Changing the side chains of a minibinder against 8-oxo-dGTP diphosphatase

The starting design is a 76-residue minibinder that lays its second and third helices across a loop-rich surface of 8-oxo-dGTP diphosphatase from Bacillota. Every structure and every effect on binding described here comes from computation, not from experiment.

Target sequence: MEKWDVYDKNRKFLHRTHERGVPIKDGDYHIVAHAWIRNNQKQLLLTKRHPNKPFGDLWEYPGGSIMIGESSLQGVLREIKEEIGVNLDPNNATLLKTERRDQYHDFNDIWLFDQEVDLSETSLQPEEVMDIKWVSKDELNEMEEENLLVPLVYIKELFD

Starting design: DAVADALRAATSAQAFPYLVEERGSTYARLREAKANGSPPEEIDRLSKRNKAFLRLIKASLLGKTPDELAEMWLRM

Predicted starting complex, target first:
């Protein structure tokens, strides 16, 4: 059973845990992290969610929940390895932004990795990820207009 | 209108999970309709409904109140 460390609205560690699948109590937050993996052409790597997941068949930046005892960086490296079989180099990581998402009961850490990934060498986790692709700024904007992305606040400045 | 009534009765904390559930249900119906070869009119209706819920989910993330979300729904 997956468990998460619990934080308050100010990201203060509460020294207790929460079990995945149990409704999260008001005022409790966990941490999720997403990887914005950027190649030399300034494209970003997106993954398509399995149809049976929440927001199924929508595209997103890959990532997931941080487990008990992990740092945010440790968790995002683990999630990317699990979901697409890629070993991200922590020396290429930049924490771009942290946002509190009250509706999701989480703090979302956005990590930028400037790292080339050969898509033919990826190994997609079949219950989690249906597809993977590089997208340009223009393609990302088109996908947002077509409602193909998991809903989130769009941050265009990361393509600058 | 059942969606507008549900939103107006909800707190902000209740509105977001409600919209996510409605979108998920609508999308499951859309997938089934496409797989079963339903009439184009029904597929179009479900597609528009799915997109409407995605817009409301995004608006909720941006801080719109349940009353504002209900009003947005009725204008779609």
């Amino acid at each position: 059973m997956e468990k998460w460390d619990v934080y308050d609205k100010n990201r203060k560690f509460l020294h207790r845990t929460h079990e995945r699948g149990v409704p999260i109590k008001d005022g409790d937050y966990h941490i999720v992290a997403h990887a914005w993996i950027r190649n030399n052409q300034k494209q970003l790597l997106l993954t398509k969610r399995h149809p049976n997941k929440p927001f199924g068949d929508l595209w997103e930046y890959p990532g997931g929940s941080i487990m008990i005892g992990e740092s945010s960086l440790q968790g995002v490296l683990r999630e990317i390895k699990e979901e697409i079989g890629v070993n991200l180099d922590p020396n290429n990581a930049t924490l771009l932004k942290t946002e509190r998402r009250d509706q999701y009961h989480d703090f979302n850490d956005i990590w930028l990795f400037d790292q080339e990934v050969d898509l033919s060498e990826t190994s997609l986790q079949p219950e989690e990820v249906m597809d993977i692709k590089w997208v340009s700024k223009d393609e990302l904007n088109e996908m947002e207009e077509e409602n193909l992305l998991v809903p989130l606040v769009y941050i265009k400045e990361l393509f600058d | 209108d059942a969606v507008a009534d549900a939103l107006r009765a909800a707190t902000s904390a209740q509105a977001f999970p409600y919209l996510v559930e409605e979108r998920g249900s609508t999308y499951a119906r859309l997938r089934e309709a496409k797989a079963n070869g339903s009439p184009p009119e029904e597929i179009d209706r479900l597609s528009k409904r799915n997109k409407a819920f995605l817009r409301l989910i995004k608006a909720s993330l941006l801080g719109k109140t349940p009353d504002e979300l209900a009003e947005m729904w009725l204008r779609m």

Along the binder's second helix, F16 rests against target Q103 and Y104, V20 against target F55, and R31 against target P51, while Y27 lies on target D57 and hydrogen bonds to it. On the third helix, L54 meets target L58 and P151, I57 meets target F55 and P151, and L61 touches target Q103, Y104 and P151. Around them, binder K51 leans on target N147, K58 forms a salt bridge with target E144, and the backbone of S60 hydrogen bonds to target Q103. Each mutant is made from the best design so far and compared with it.

The first mutant carries I57Y, and its predicted interaction is far weaker than that of the starting design. Isoleucine offers a compact, nonpolar surface to the rings of target F55 and P151. The mutant cannot be placed reliably on the target, so its contacts are unknown, but tyrosine may be too bulky for this spot. I57 stays.

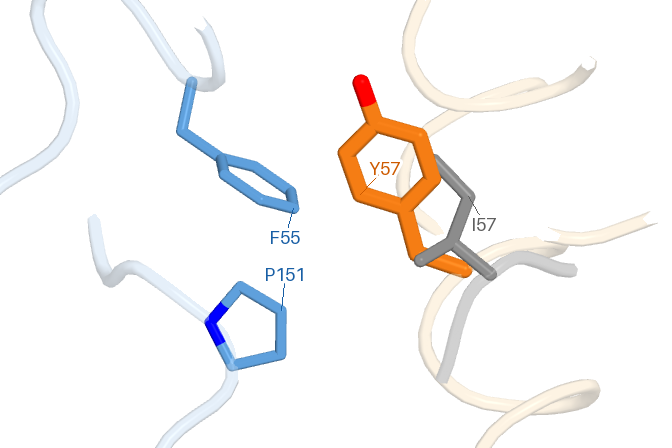
I57Y beside target F55 and P151, with the old side chain in gray, the new one in orange and target residues in blue. Each close-up shows one of several predicted models, with close polar atoms joined by dashes; the text follows the consensus of the predictions, so the two can differ.

As for R23D with L61Q, the binder is predicted to end up binding worse. Binder R23, on the second helix, only grazes target F55, G56 and L58, whereas L61 sits against target Q103, Y104 and P151. A polar glutamine could spoil that packing, and aspartate reverses the charge at position 23. With no trustworthy model of the complex, neither change can be singled out, and both are dropped.

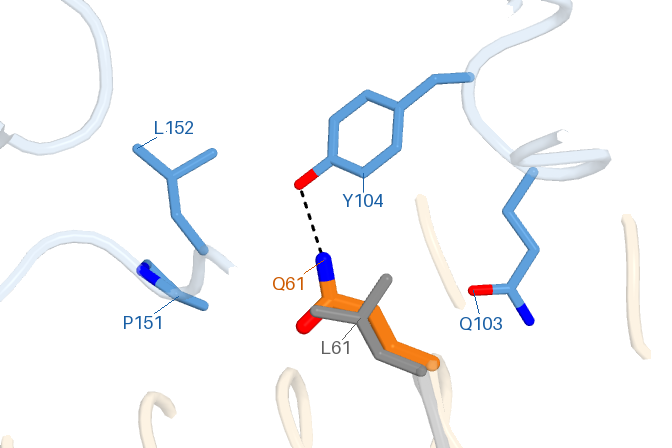
L61Q with target Q103, Y104, P151 and L152.

The modelled interface after Y27R and L61M is far less stable. The mutant gives up the ring and hydroxyl that meet target D57, and trades the branched leucine beside target Y104 for a more flexible chain. How it would sit is uncertain, so contacts cannot divide the loss between the changes. Neither is kept.

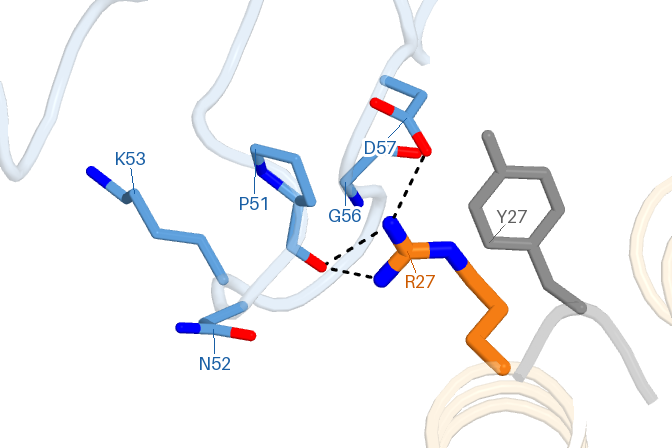
Y27R with target P51, N52, K53, G56 and D57.

Against the best design so far, R23Q is predicted to make a far better binder. Where arginine only brushes the target, the shorter, neutral glutamine settles onto target F55. Farther along the helix, binder Y27 gains contact with target G56, and R31 gains a hydrogen bond to target N52. Removing a long, charged side chain may let this whole stretch fit the target loop more closely. R23Q is carried forward.

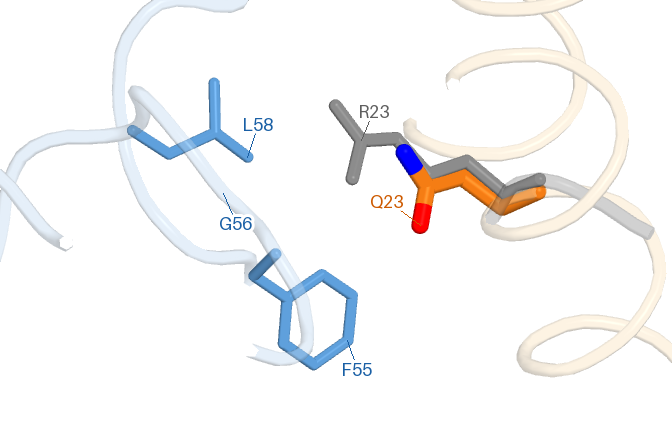
R23Q with target F55, G56 and L58.

The mutant combining F16T and R31I loses a great deal of predicted binding strength. Threonine still touches target Q103 but misses Y104, and binder L61 slips away from target Q103. Isoleucine at 31 merely skims target D57, giving up arginine's packing on target P51 and its hydrogen bonds to the P51 backbone and to N52. Either loss of reach could be costly, and both changes are discarded.

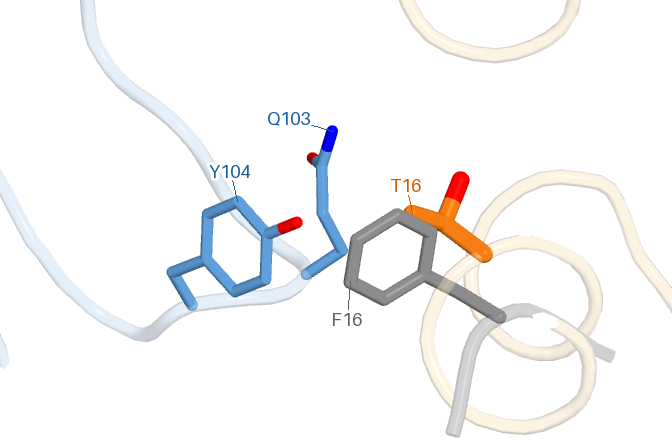
F16T with target Q103 and Y104.

With Y27F and N50L, the binder is expected to bind about as well as before. Phenylalanine lacks the hydroxyl that bonds to target D57, but it stays against target G56 and D57 and also meets P51. Binder position 50, on the third helix, makes no lasting contact as either asparagine or leucine. The tyrosine's hydrogen bond seems replaceable, perhaps by the added packing, though the second change leaves some doubt. The pair is not adopted.

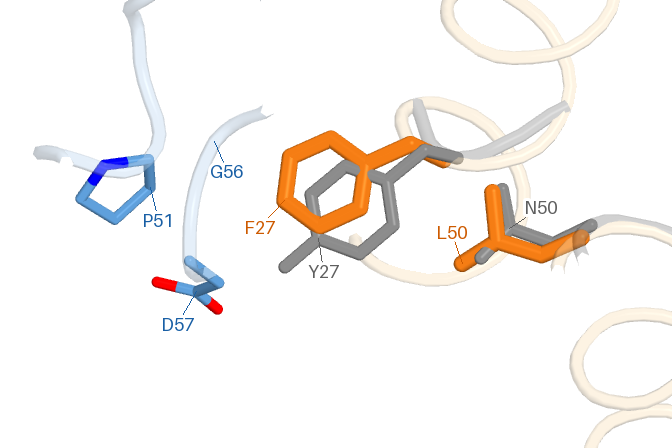
Y27F and N50L with target P51, G56 and D57.

After L61Y, the computed interface is less stable. Tyrosine hydrogen bonds to target E99, lies against R101 and L152, and bonds through its backbone to Q103. However, leucine's packing on target Q103, Y104 and P151 disappears, and binder Q23 loses touch with target F55. The larger ring may shift the binder, so that new contacts come at the expense of more useful ones. L61 stays.

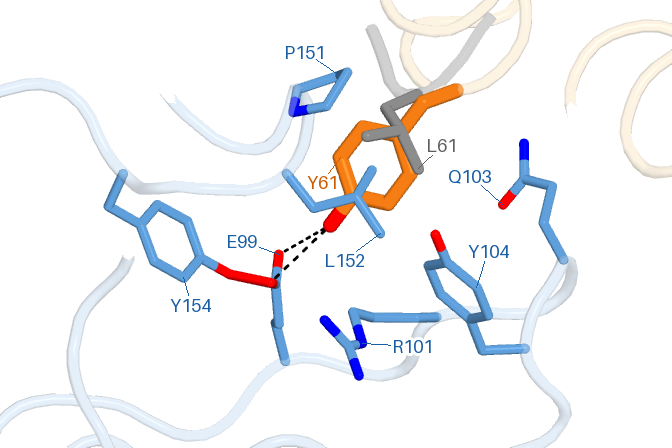
L61Y with target E99, R101, Q103, Y104, P151, L152 and Y154.

S38D is predicted to leave binding essentially unchanged. The position lies in a binder loop, where neither serine nor aspartate keeps any contact with the target, so the added negative charge has no obvious partner. The change is set aside.

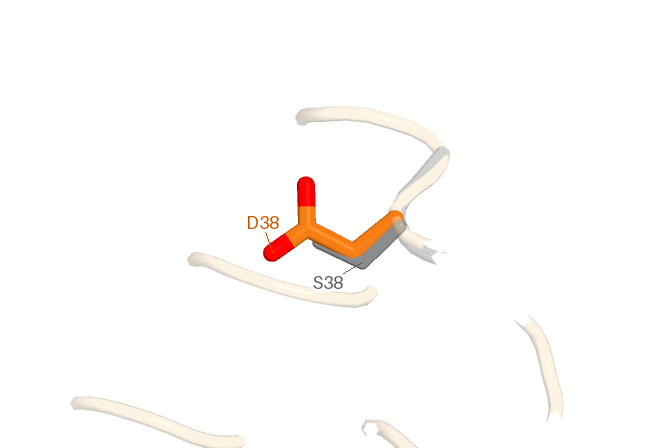
S38D, with no target residue near enough to be drawn.

The I57F mutant makes a much weaker predicted interaction than the best design so far. Phenylalanine keeps isoleucine's partners, target F55 and P151, and adds Y104, so the contacts alone do not explain the loss. Taken with I57Y, the result suggests that an aromatic ring is too large or awkwardly shaped here, with or without a hydroxyl. I57 is retained.

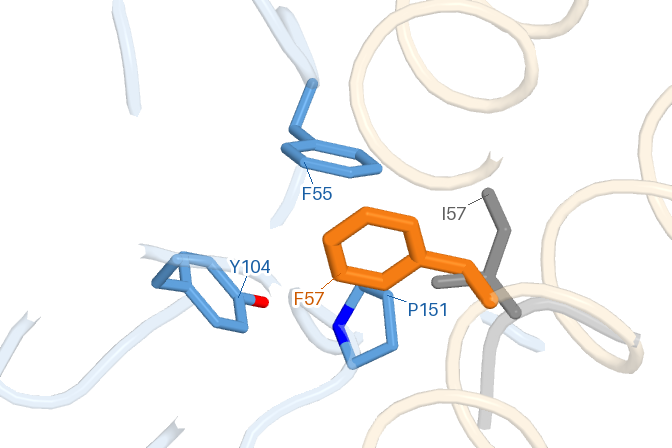
I57F with target F55, Y104 and P151.

As for Y27H, the binder ends up with better predicted binding. Histidine preserves the contact with target G56 and the hydrogen bond to D57, trades packing on D57 for packing on P51, and adds a hydrogen bond to the G56 backbone. Binder R31 also gains a salt bridge with target D57. A small ring with hydrogen-bonding nitrogens appears well suited to a patch offering a proline, accessible backbone and an acid. Y27H joins R23Q.

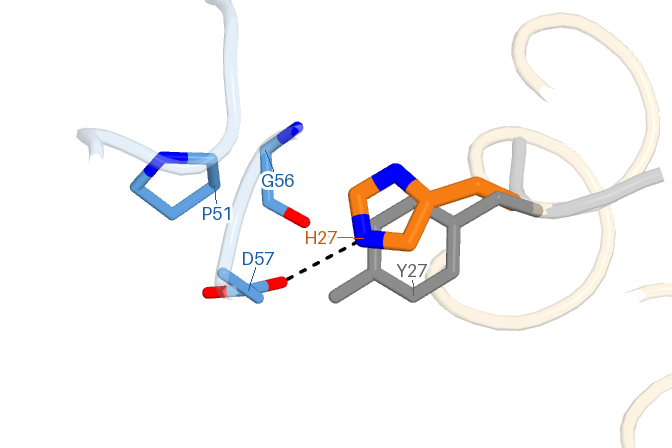
Y27H with target P51, G56 and D57.

The interface after H27N is predicted to be less stable. Asparagine reproduces the hydrogen bonds to the target G56 backbone and D57, but not the packing against P51 and G56. Elsewhere, binder K58 loses a hydrogen bond to the backbone of target L152. Histidine's advantage over asparagine probably lies in the surface its ring provides, and H27 stays.

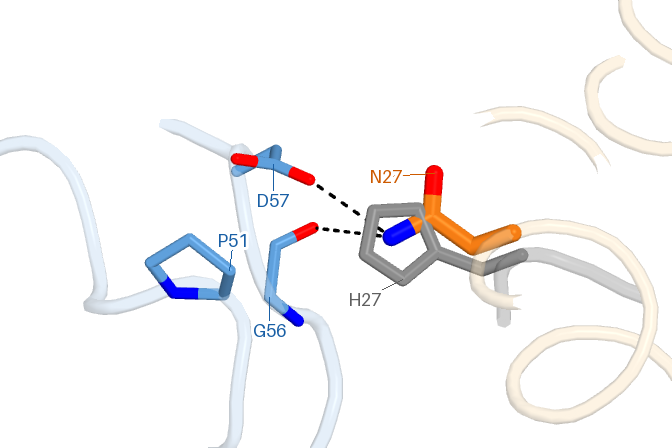
H27N with target P51, G56 and D57.

Tried on the design that now carries H27, S38D is predicted to make the binder neither better nor poorer. The loop residue again has no consistent partner on the target in either form, and serine remains.

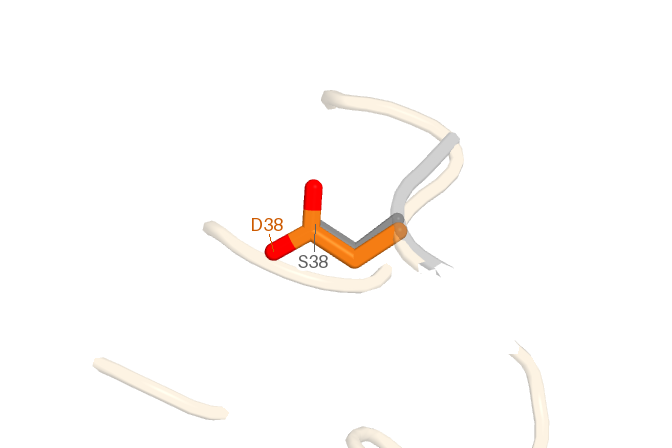
S38D, with no target residue within drawing distance.

The mutant with N50W and S60H gains predicted strength over the best design so far. Tryptophan reaches target L58, giving binder position 50 a nonpolar contact that neither asparagine nor the earlier leucine makes. Histidine at 60 keeps the backbone hydrogen bond to target Q103 and adds side-chain packing and hydrogen bonding to the same residue. Binder H27 now presses on target D57 and K51 bonds to the backbone of target E146, although R31 loses its salt bridge with target D57. Either change or both could supply the gain, and they are carried forward together.

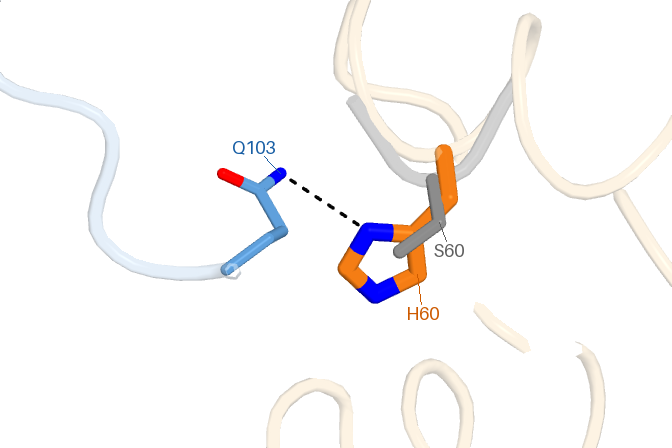
S60H with target Q103.

With L61I, the modelled binder holds on about as well as before. Isoleucine retains contact with target P151 but lets go of Q103 and Y104. Those contacts may be dispensable here because, in the best design so far, binder F16 and H60 also cover that target helix. Leucine is kept.

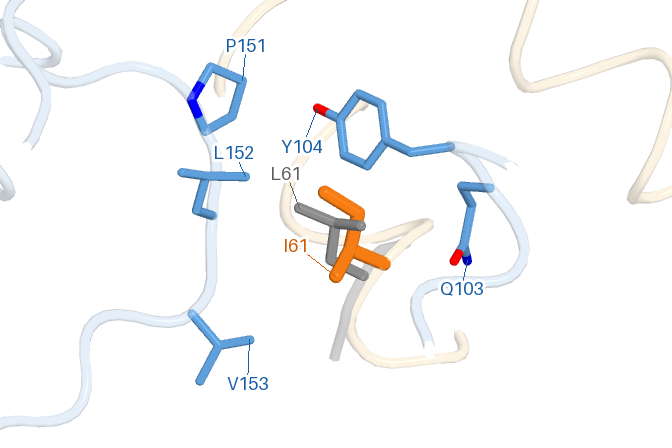
L61I with target Q103, Y104, P151, L152 and V153.

After K51S and L61Y, the interface is expected to be less stable. Serine still touches target N147 but lacks lysine's hydrogen bond to the E146 backbone. Tyrosine again abandons leucine's partners, this time bonding to target E99 and resting on R101 and V153. Binder V20 also parts from target F55, and K58 from target L152. Since L61Y alone is unfavorable in an earlier design, it probably contributes, while the share of K51S is unknown. Both are dropped.

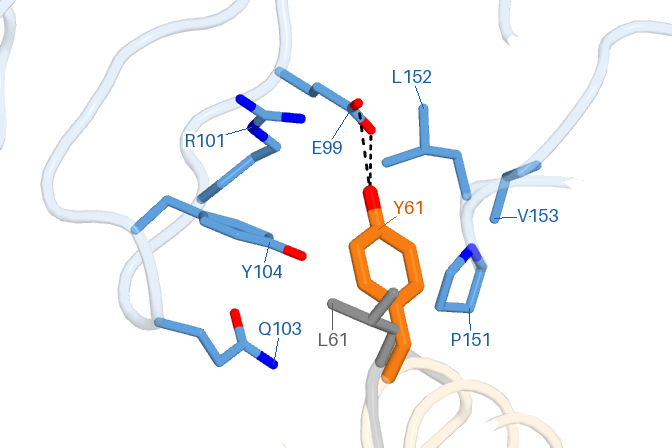
L61Y with target E99, R101, Q103, Y104, P151, L152 and V153.

Against the best design so far, F16I is predicted to give a poorer binder. Isoleucine still meets target Q103 and Y104, but binder H60 loses a hydrogen bond to target Q103, and K58 loses its packing and hydrogen bond with target L152. The broad phenylalanine ring may help hold the binder in a position that supports these contacts. F16 stays.

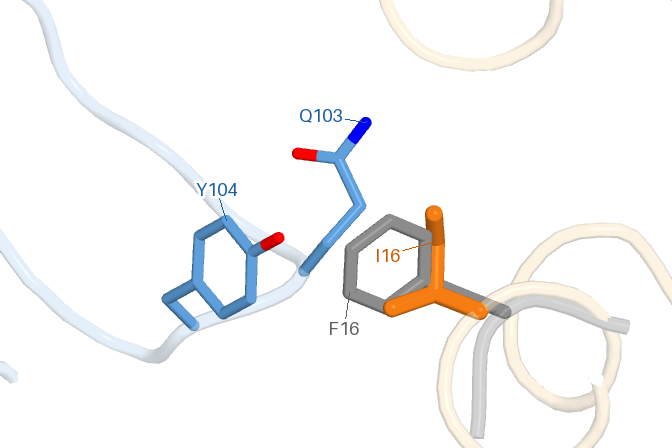
F16I with target Q103 and Y104.

The best design overall carries R23Q, Y27H, N50W and S60H. It is predicted to bind far better than the starting design, and its interface is modelled with confidence.

Final design: DAVADALRAATSAQAFPYLVEEQGSTHARLREAKANGSPPEEIDRLSKRWKAFLRLIKAHLLGKTPDELAEMWLRM

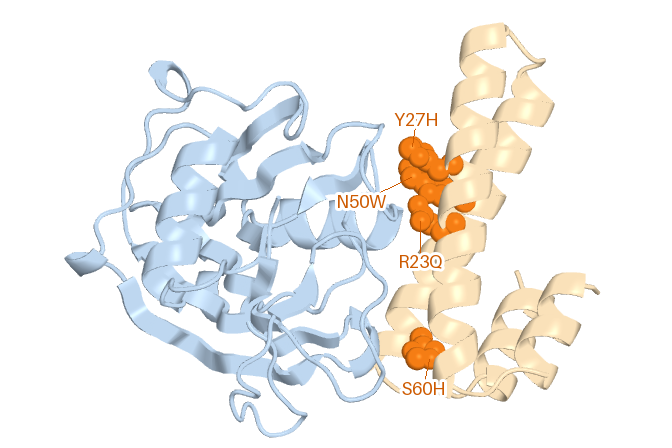
The whole final complex, with the target in pale blue, the binder in pale orange and the side chains that differ from the start as orange spheres.

For this target, the predictions favor a center of compact nonpolar side chains, with binder V20, L54, I57 and L61 covering the patch around target F55, L58 and P151. Leucine and isoleucine both serve at 61. Beside that center, they favor neutral glutamine over arginine at binder 23, against target F55, and a histidine at 27 that can both pack and hydrogen bond around target G56 and D57. Phenylalanine is preferred at binder 16, against target Q103 and Y104. Binder W50 and H60, reaching target L58 and Q103, are favored as a pair.

Long, positively charged side chains supply further polar links, with binder R31 bonding to target N52, K51 to the target E146 backbone, and K58 to target E144 and the L152 backbone, though none is tested alone. A negative charge at binder loop position 38 makes little difference. The predictions argue against aromatic rings at binder 57, tyrosine at 61, and giving up the ring at 16 or 27.